The target was an ArnR1-like winged helix-turn-helix domain-containing protein from Thermoprotei: MNPREKLLAMLKAMVDRLVSPSDVIASTGLPRYEVLAAFHVFEALGIVKRVYSRGNYRLYQLTEEGVKLLKALEKKGDIKIDVEEVSIEAQEGEATISVEA

The starting binder was a nanobody: EVQLQASGGGLVQAGGSLRLSCAASRSIFDFVALGWYRQAPGKQRELVASIIEDDYLIYPDSVKGRFAISRDNAENTVYLQMNSLKPEDTAVYYCNTKDEDGGNFWGQGTQVTVSS

The predicted pose of the binder on its target:
């Protein structure tokens, strides 16, 4: 399973659901460390929102931005990510998640 | 091990109401999240209501204002009150519980059919 397919599988597992990373591991069959790392990225980029946490246990929902990403990944072709504030238009190429610091 | 028994489904006319019940085999204080999901034919299972802890309620916009989740700790039962039902609410409804240890438990579904 290539990186795009893995990302798509994780996002699909969260659509219209309340999930922990363990729920996503169980439904996708992906390696635990990959799913846990992905959730850090998803949260940092606003792809998911954390709705509960206690210790190491977390519950998440997909955000509107997460749904937009899922729909974009389902389409044929490359993904273009625009960073609004600087208005720098990235050239079409590989799909990349970018965050303005 | 957790057993969840959902009941209360049936056939109802549009605009009507139903109340679903989910009896748990152990104390519902054991769970961090209590919820109801539904699945229509050919669609993915989707959340319709959740209580996280005692008081954080989640409803998707499609049911907000029409559905209300509640709990009866003494009877170890979770409820879903469904009002102003629409044909689009036709689905199998499942109750779900999650605990802090990564447990994720599902009941058998109960069919809700809303006729126009």

The target site combined a loop bearing Asp16, Arg17 and Leu18, a helix bearing Ser22 and Asp23, and strands bearing Val51, Tyr52, Arg54, Tyr57, Leu59 and Gln61. The nanobody's framework lay against the loop, while its complementarity-determining regions (CDRs) reached the strands and helix. Residues are numbered sequentially along each chain, without an antibody scheme.

All structures were modeled, and each statement about binding is a prediction from a computed interface score, never a measurement. Each design was made from the best so far, the parent, and compared with it.

## Design 1: Positions 33 and 52

Ala33 to His in CDR1, with Ile52 to Gln in CDR2, gave a large predicted loss and no reliable model of the complex. Ala33 had grazed target Leu18 and Leu59, while Ile52 had rested on target Leu18, Val51 and Tyr52. Polar side chains probably suited this hydrophobic patch poorly.

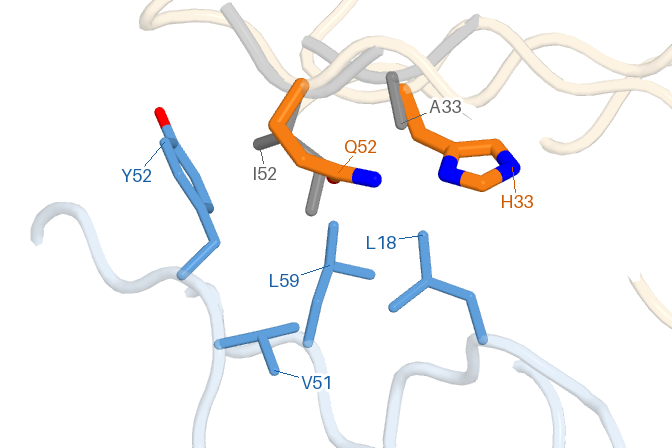
Ile52 to Gln and Ala33 to His, overlaid on the parent's pose near target Leu18, Val51, Tyr52 and Leu59, with old side chains gray, new ones orange and target residues blue. Throughout, dashed lines are the polar contacts of just the one model drawn; the description keeps to bonds found in a majority of the models.

## Design 2: Positions 33 and 99

With Ala33 to Val and, in CDR3, Asp99 to Met, predicted binding was improved. Val33 packed against target Leu59, which alanine had only brushed, suggesting a better-filled gap. Met99, like the aspartate, hardly reached target Tyr57, and binder Ile58 lost contact with target Gln61. Neither edit could be credited alone, and both passed into the new parent.

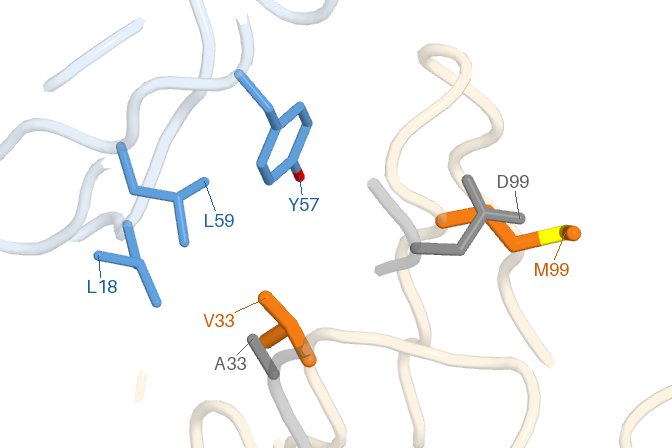
Ala33 to Val and Asp99 to Met, with target Leu18, Tyr57 and Leu59.

## Design 3: Positions 33 and 98

Val33 to Ile with Lys98 to Tyr was far inferior by the score and could not be placed reliably. In CDR3, Lys98 had formed a salt bridge with target Asp23, hydrogen-bonded to the target's Leu18 backbone and lain against its Leu59. Tyrosine could not supply the charge, and isoleucine may have added crowding.

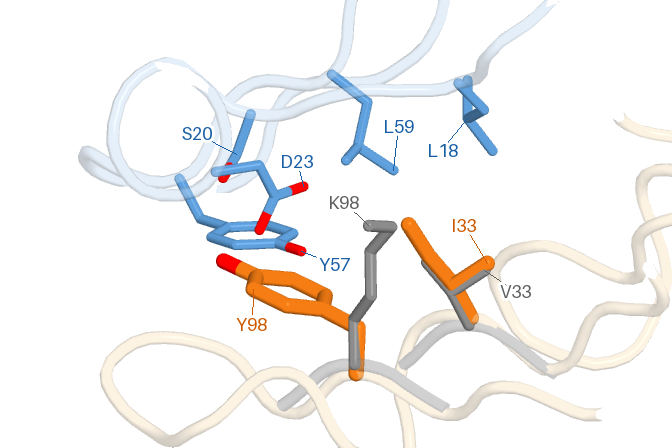
Lys98 to Tyr and Val33 to Ile, overlaid on the parent's pose near target Leu18, Asp23 and Leu59.

## Design 4: Positions 100 and 104

Predicted binding was reduced by Glu100 to Ser and Asn104 to Tyr, both in CDR3. Serine gave up glutamate's salt bridge to target Arg54 and its packing on target Tyr57. Tyr104 kept a hydrogen bond to target Asp23 and reached the target's Arg17 and Leu18 backbone, but binder Tyr37 lost its hold on those same residues. The new contacts apparently did not repay the losses.

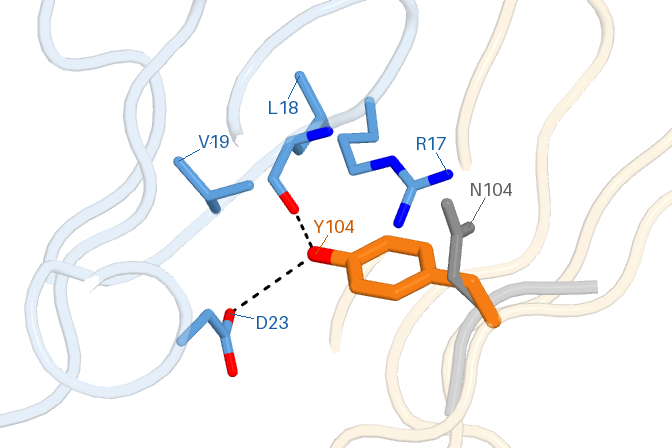
Asn104 to Tyr, with the parent overlaid on the new pose, near target Arg17, Leu18 and Asp23.

## Design 5: Positions 52, 53 and 104

Ile52 to Val, Glu53 to Lys and Asn104 to Arg brought a large predicted loss, leaving the pose uncertain. In CDR2, Glu53 had paired with target Arg54 and hydrogen-bonded to target Tyr52, so lysine plausibly turned attraction into repulsion. Arg104 could in principle have paired with target Asp23, but any benefit was hidden.

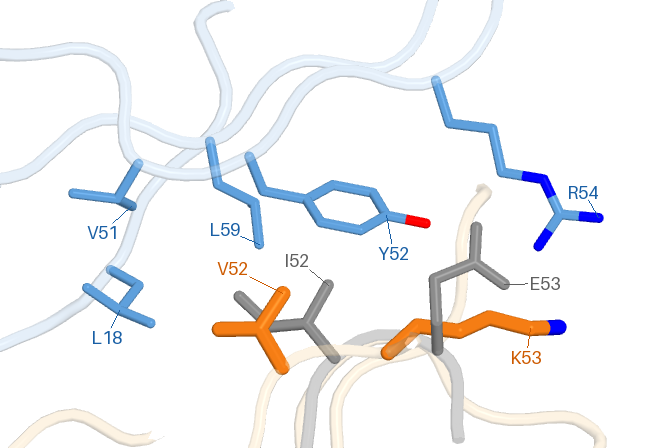
Ile52 to Val and Glu53 to Lys, with target Leu18, Tyr52, Arg54 and Leu59.

## Design 6: Positions 29, 52 and 99

Phe29 to Ser, Ile52 to Val and Met99 to Asp sharply reduced predicted binding. Valine, one carbon shorter than isoleucine, still met target Tyr52 and Leu59 but no longer reached target Leu18. The pose shifted, and binder Val32 left target Tyr52. Neither Ser29 in CDR1 nor Asp99 made a lasting contact.

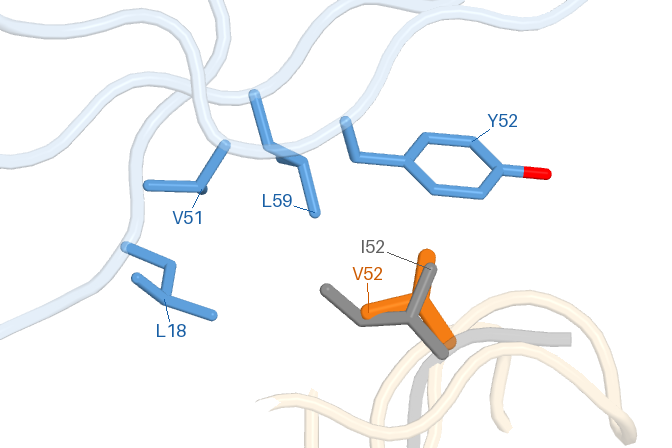
Ile52 to Val, with target Leu18, Val51, Tyr52 and Leu59.

## Design 7: Positions 33 and 102

Val33 to Lys with Gly102 to Leu scored far below the parent, without a dependable pose. Lysine probably pushed a charge into the hydrophobic contact with target Leu59. The effect of leucine in CDR3, where glycine had skimmed target Ser22, could not be separated.

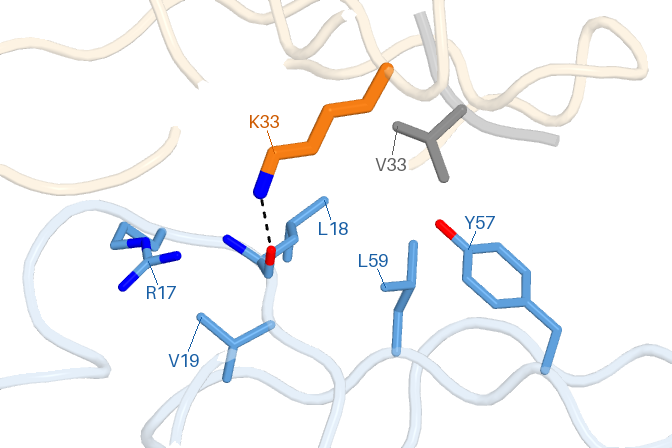
Val33 to Lys, with target Leu18, Tyr57 and Leu59.

## Design 8: Positions 50 and 52

A large predicted loss followed Ser50 to Lys and Ile52 to Thr, and the binder found no convincing placement. Both CDR2 positions had faced target Leu18. A long, charged side chain and a smaller, polar one likely made poor partners for that leucine.

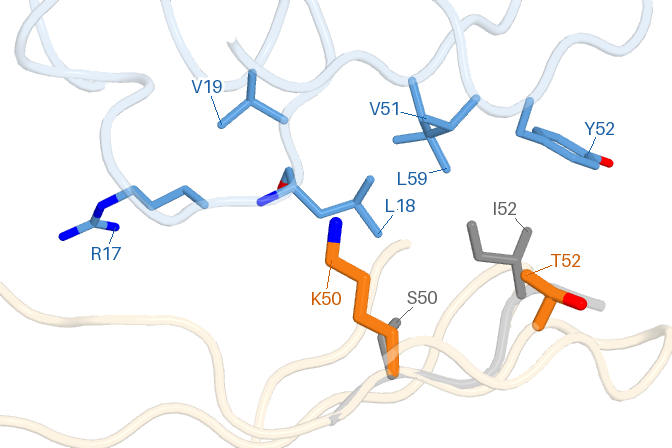
Ile52 to Thr and Ser50 to Lys, overlaid on the parent's pose near target Leu18, Tyr52 and Leu59.

## Design 9: Positions 32 and 98

After Val32 to Ala and Lys98 to Pro, predicted binding was greatly reduced and the pose unresolved. Val32 in CDR1 had leaned on target Tyr52 and Tyr57, and alanine offered those rings less surface. Proline removed the charge that had met target Asp23 and may also have distorted CDR3.

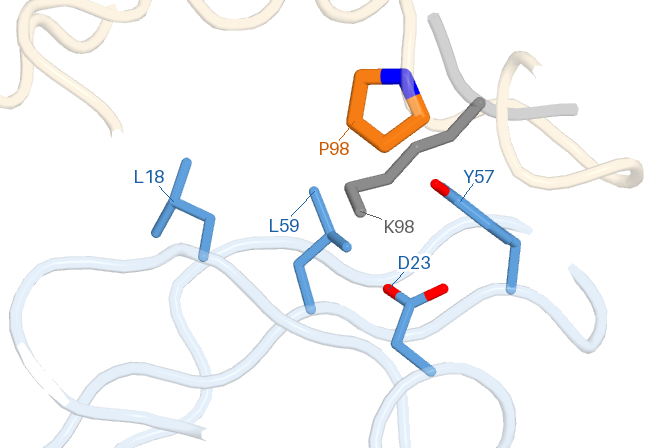
Lys98 to Pro, with target Leu18, Asp23, Tyr57 and Leu59.

## Design 10: Positions 52 and 99

Ile52 to Val with Met99 to Asp was much inferior by the score and yielded no trustworthy pose. This repeated design 6 without Ser29, so the pair sufficed for a large predicted loss. Thinner packing against target Leu18 was a plausible cause, although the aspartate may have contributed.

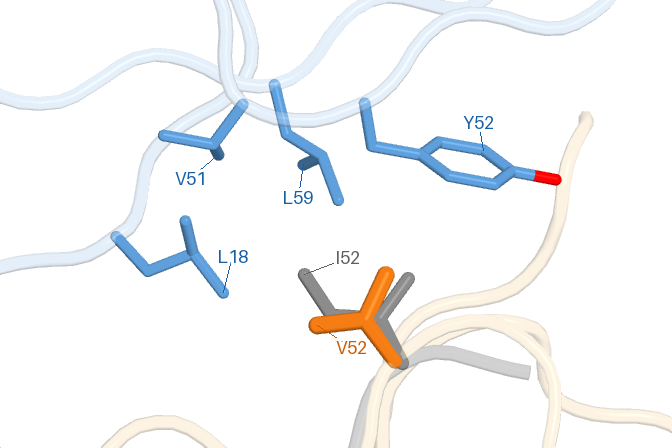
Ile52 to Val, overlaid on the parent's pose near target Leu18, Tyr52 and Leu59.

## Design 11: Positions 32, 53 and 104

Val32 to Arg, Glu53 to Gly and Asn104 to Gln produced a steep predicted loss, with no reliable complex. Arginine brought bulk and positive charge toward the target's tyrosines, while glycine removed a partner of target Arg54. Glutamine may also have altered the hydrogen bond to target Asp23.

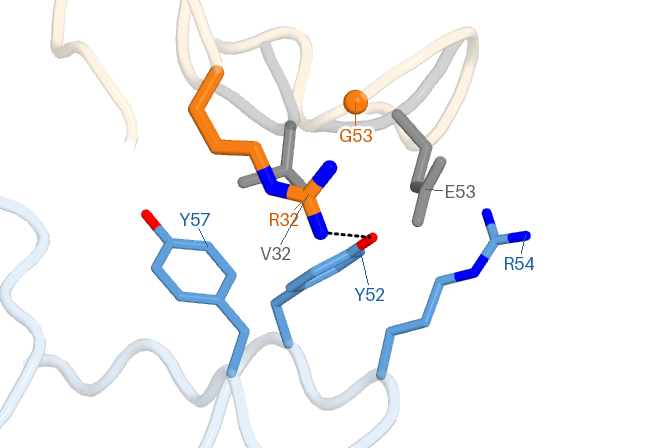
Val32 to Arg and Glu53 to Gly, with target Tyr52, Arg54 and Tyr57.

## Design 12: Positions 53 and 99

Glu53 to Thr with Met99 to Lys reduced predicted binding. Threonine still packed against target Tyr52 but lost the hydrogen bond to it and the salt bridge to target Arg54. Lys99 remained marginal to target Tyr57. The missing polar contacts probably outweighed new packing between binder Val33 and target Leu18.

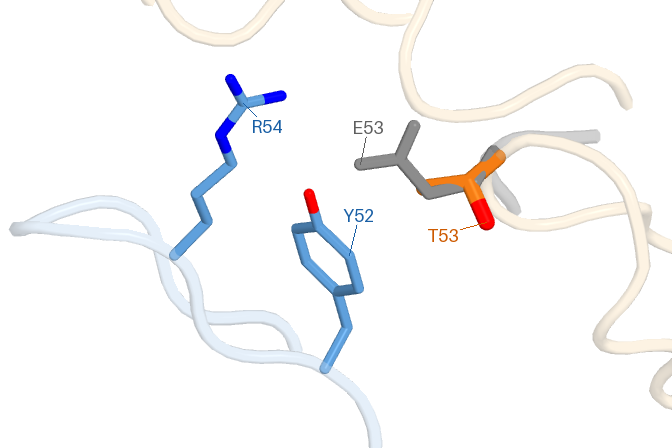
Glu53 to Thr, with target Tyr52 and Arg54.

## Design 13: Positions 32, 33 and 99

Val32 to Ile, Val33 to Ala and Met99 to Asp gave a large predicted loss and an uncertain pose. The last two edits undid design 2, surrendering valine's packing on target Leu59. Isoleucine may additionally have been too large beside target Tyr52 and Tyr57.

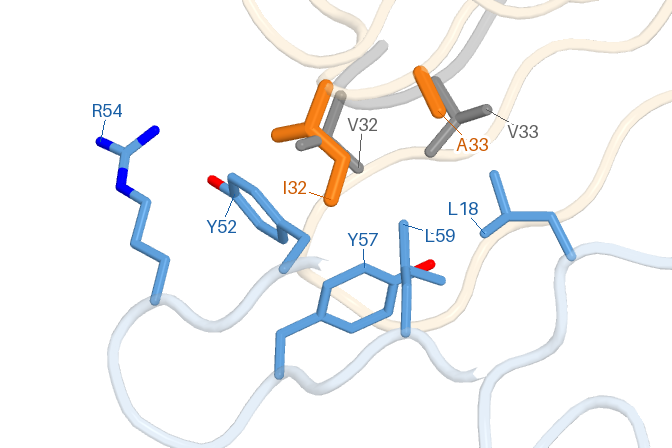
Val32 to Ile and Val33 to Ala, with target Leu18, Tyr52, Tyr57 and Leu59.

## Design 14: Positions 32, 50 and 100

Predicted binding was much reduced by Val32 to Leu, Ser50 to Gly and Glu100 to Asp, and no credible pose emerged. Leucine changed the shape presented to the target's tyrosines, glycine may have loosened CDR2, and aspartate shortened the reach toward target Arg54. Any of these could have mattered.

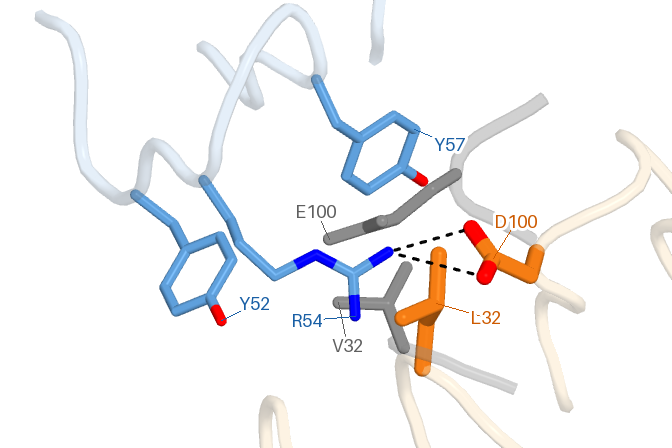
Glu100 to Asp and Val32 to Leu, with target Tyr52, Arg54 and Tyr57.

## Design 15: Positions 53, 56 and 102

Glu53 to Asp, Tyr56 to Thr and Gly102 to His gave a predicted gain. Asp53 lost the hydrogen bond to target Tyr52 but kept that packing and the salt bridge to target Arg54. Thr56 gave up only a glancing contact with target Val51. His102 hydrogen-bonded to target Ser22 and packed against it and target Tyr57, while binder Val33 and Ile58 settled against target Leu18 and Gln61, respectively. The histidine was a likely contributor, though never tested alone. This design became the parent.

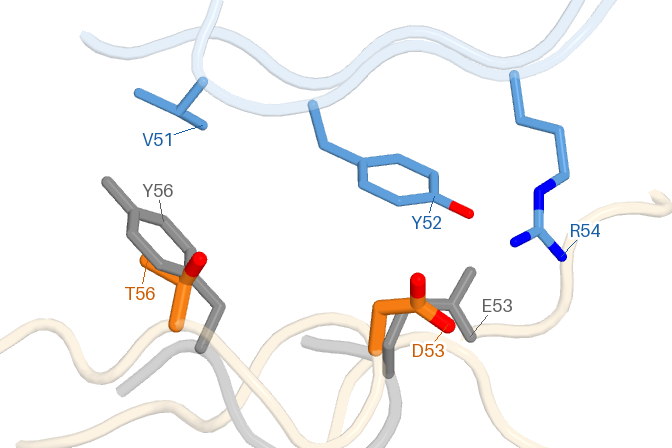
Glu53 to Asp and Tyr56 to Thr, with target Val51, Tyr52 and Arg54.

## Design 16: Positions 56, 99 and 104

Thr56 to Leu, Met99 to Asp and Asn104 to Asp proved far inferior by the score. Asp104 formed a salt bridge with target Arg17, but replaced a hydrogen bond to target Asp23 with a close approach of like charges. Binder Lys98 now lay near the similarly charged target Arg17, and binder Val33 and Tyr37 lost contacts with target Leu18. With Leu56 and Asp99 scarcely touching the target, repulsion was a plausible explanation.

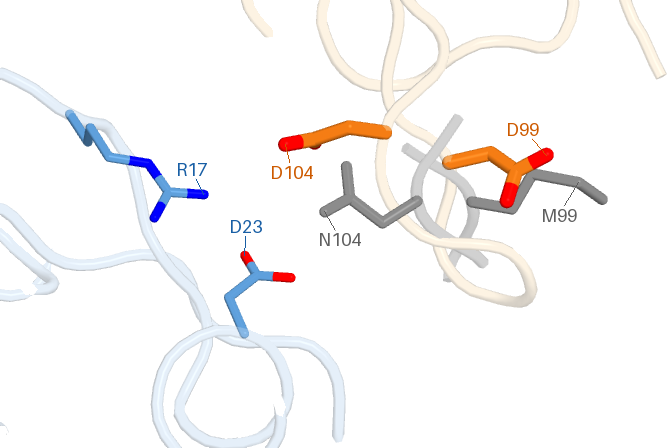
Asn104 to Asp and Met99 to Asp, with target Arg17 and Asp23.

## Design 17: Positions 52, 58 and 100

Ile52 to Met, Ile58 to Leu and Glu100 to Ser caused a large predicted loss, and the complex could not be modeled reliably. Glu100 had engaged target Tyr52, Arg54 and Tyr57, a role for which serine lacked both length and charge. The other edits kept hydrophobicity but may have spoiled the fit against target Leu18 and Gln61.

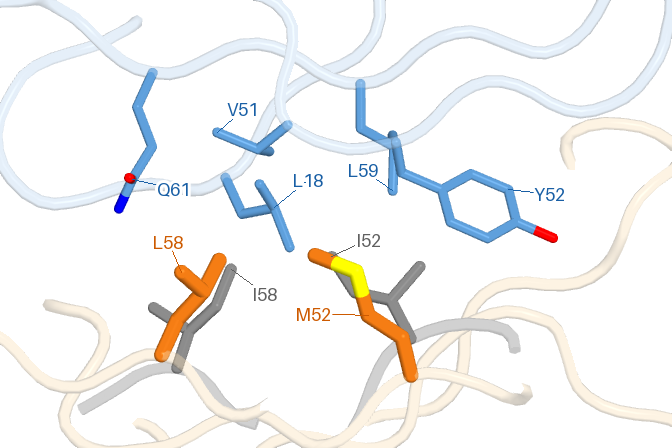
Ile52 to Met and Ile58 to Leu, with target Leu18, Tyr52, Leu59 and Gln61.

## Design 18: Positions 29 and 101

Phe29 to Ser with Asp101 to Ser in CDR3 improved predicted binding, and both were kept. Neither position contacted the target steadily, before or after. Binder Lys98 regained packing on target Leu59, as did binder Asn104 on target Asp23, but the contacts did not show how the edits brought this about.

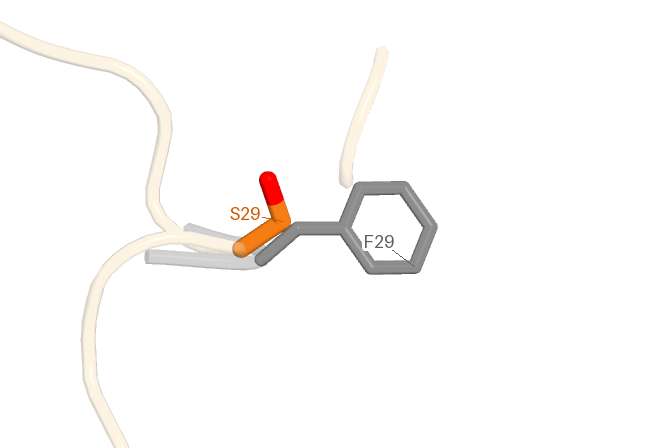
Phe29 to Ser, with no target residue close enough to be drawn.

## What the predictions favored

Design 18 was the best overall, with a confidently modeled interface and predicted binding far above that of the start. It accumulated Ser29, Val33, Asp53, Thr56, Met99, Ser101 and His102: EVQLQASGGGLVQAGGSLRLSCAASRSISDFVVLGWYRQAPGKQRELVASIIDDDTLIYPDSVKGRFAISRDNAENTVYLQMNSLKPEDTAVYYCNTKMESHGNFWGQGTQVTVSS

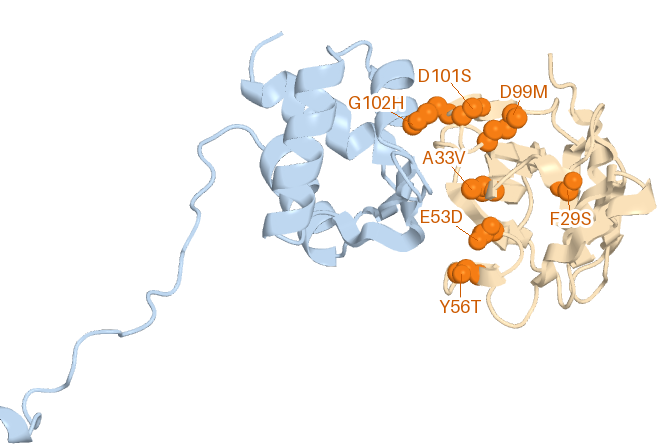
The whole final complex, with the target pale blue, the binder pale orange and side chains that differ from the start as orange spheres.

Because edits always came in groups, the preferences at single positions remained inferences. The predictions favored compact, branched hydrophobic side chains at the center: binder Val32 against target Tyr52 and Tyr57, binder Val33 by target Leu18, and binder Ile52 across target Leu18, Tyr52 and Leu59.

Around this center, they favored complementary polar groups. Binder Lys98 and Asn104 met target Asp23, binder Glu100 paired with target Arg54, and binder His102 bonded to target Ser22. An acid at binder position 53 was also preferred, although its salt bridge was absent from the final model. Framework Tyr37 and Leu47, never edited, hydrogen-bonded to the backbone of the target loop.

The predictions argued against adding charge or polarity to the hydrophobic center, replacing binder Val32 or Ile52 even conservatively, removing the charges at binder positions 53, 98 and 100, or placing an acid beside target Asp23. Every design that restored binder Asp99 also suffered a large predicted loss, for reasons its slight contacts did not explain.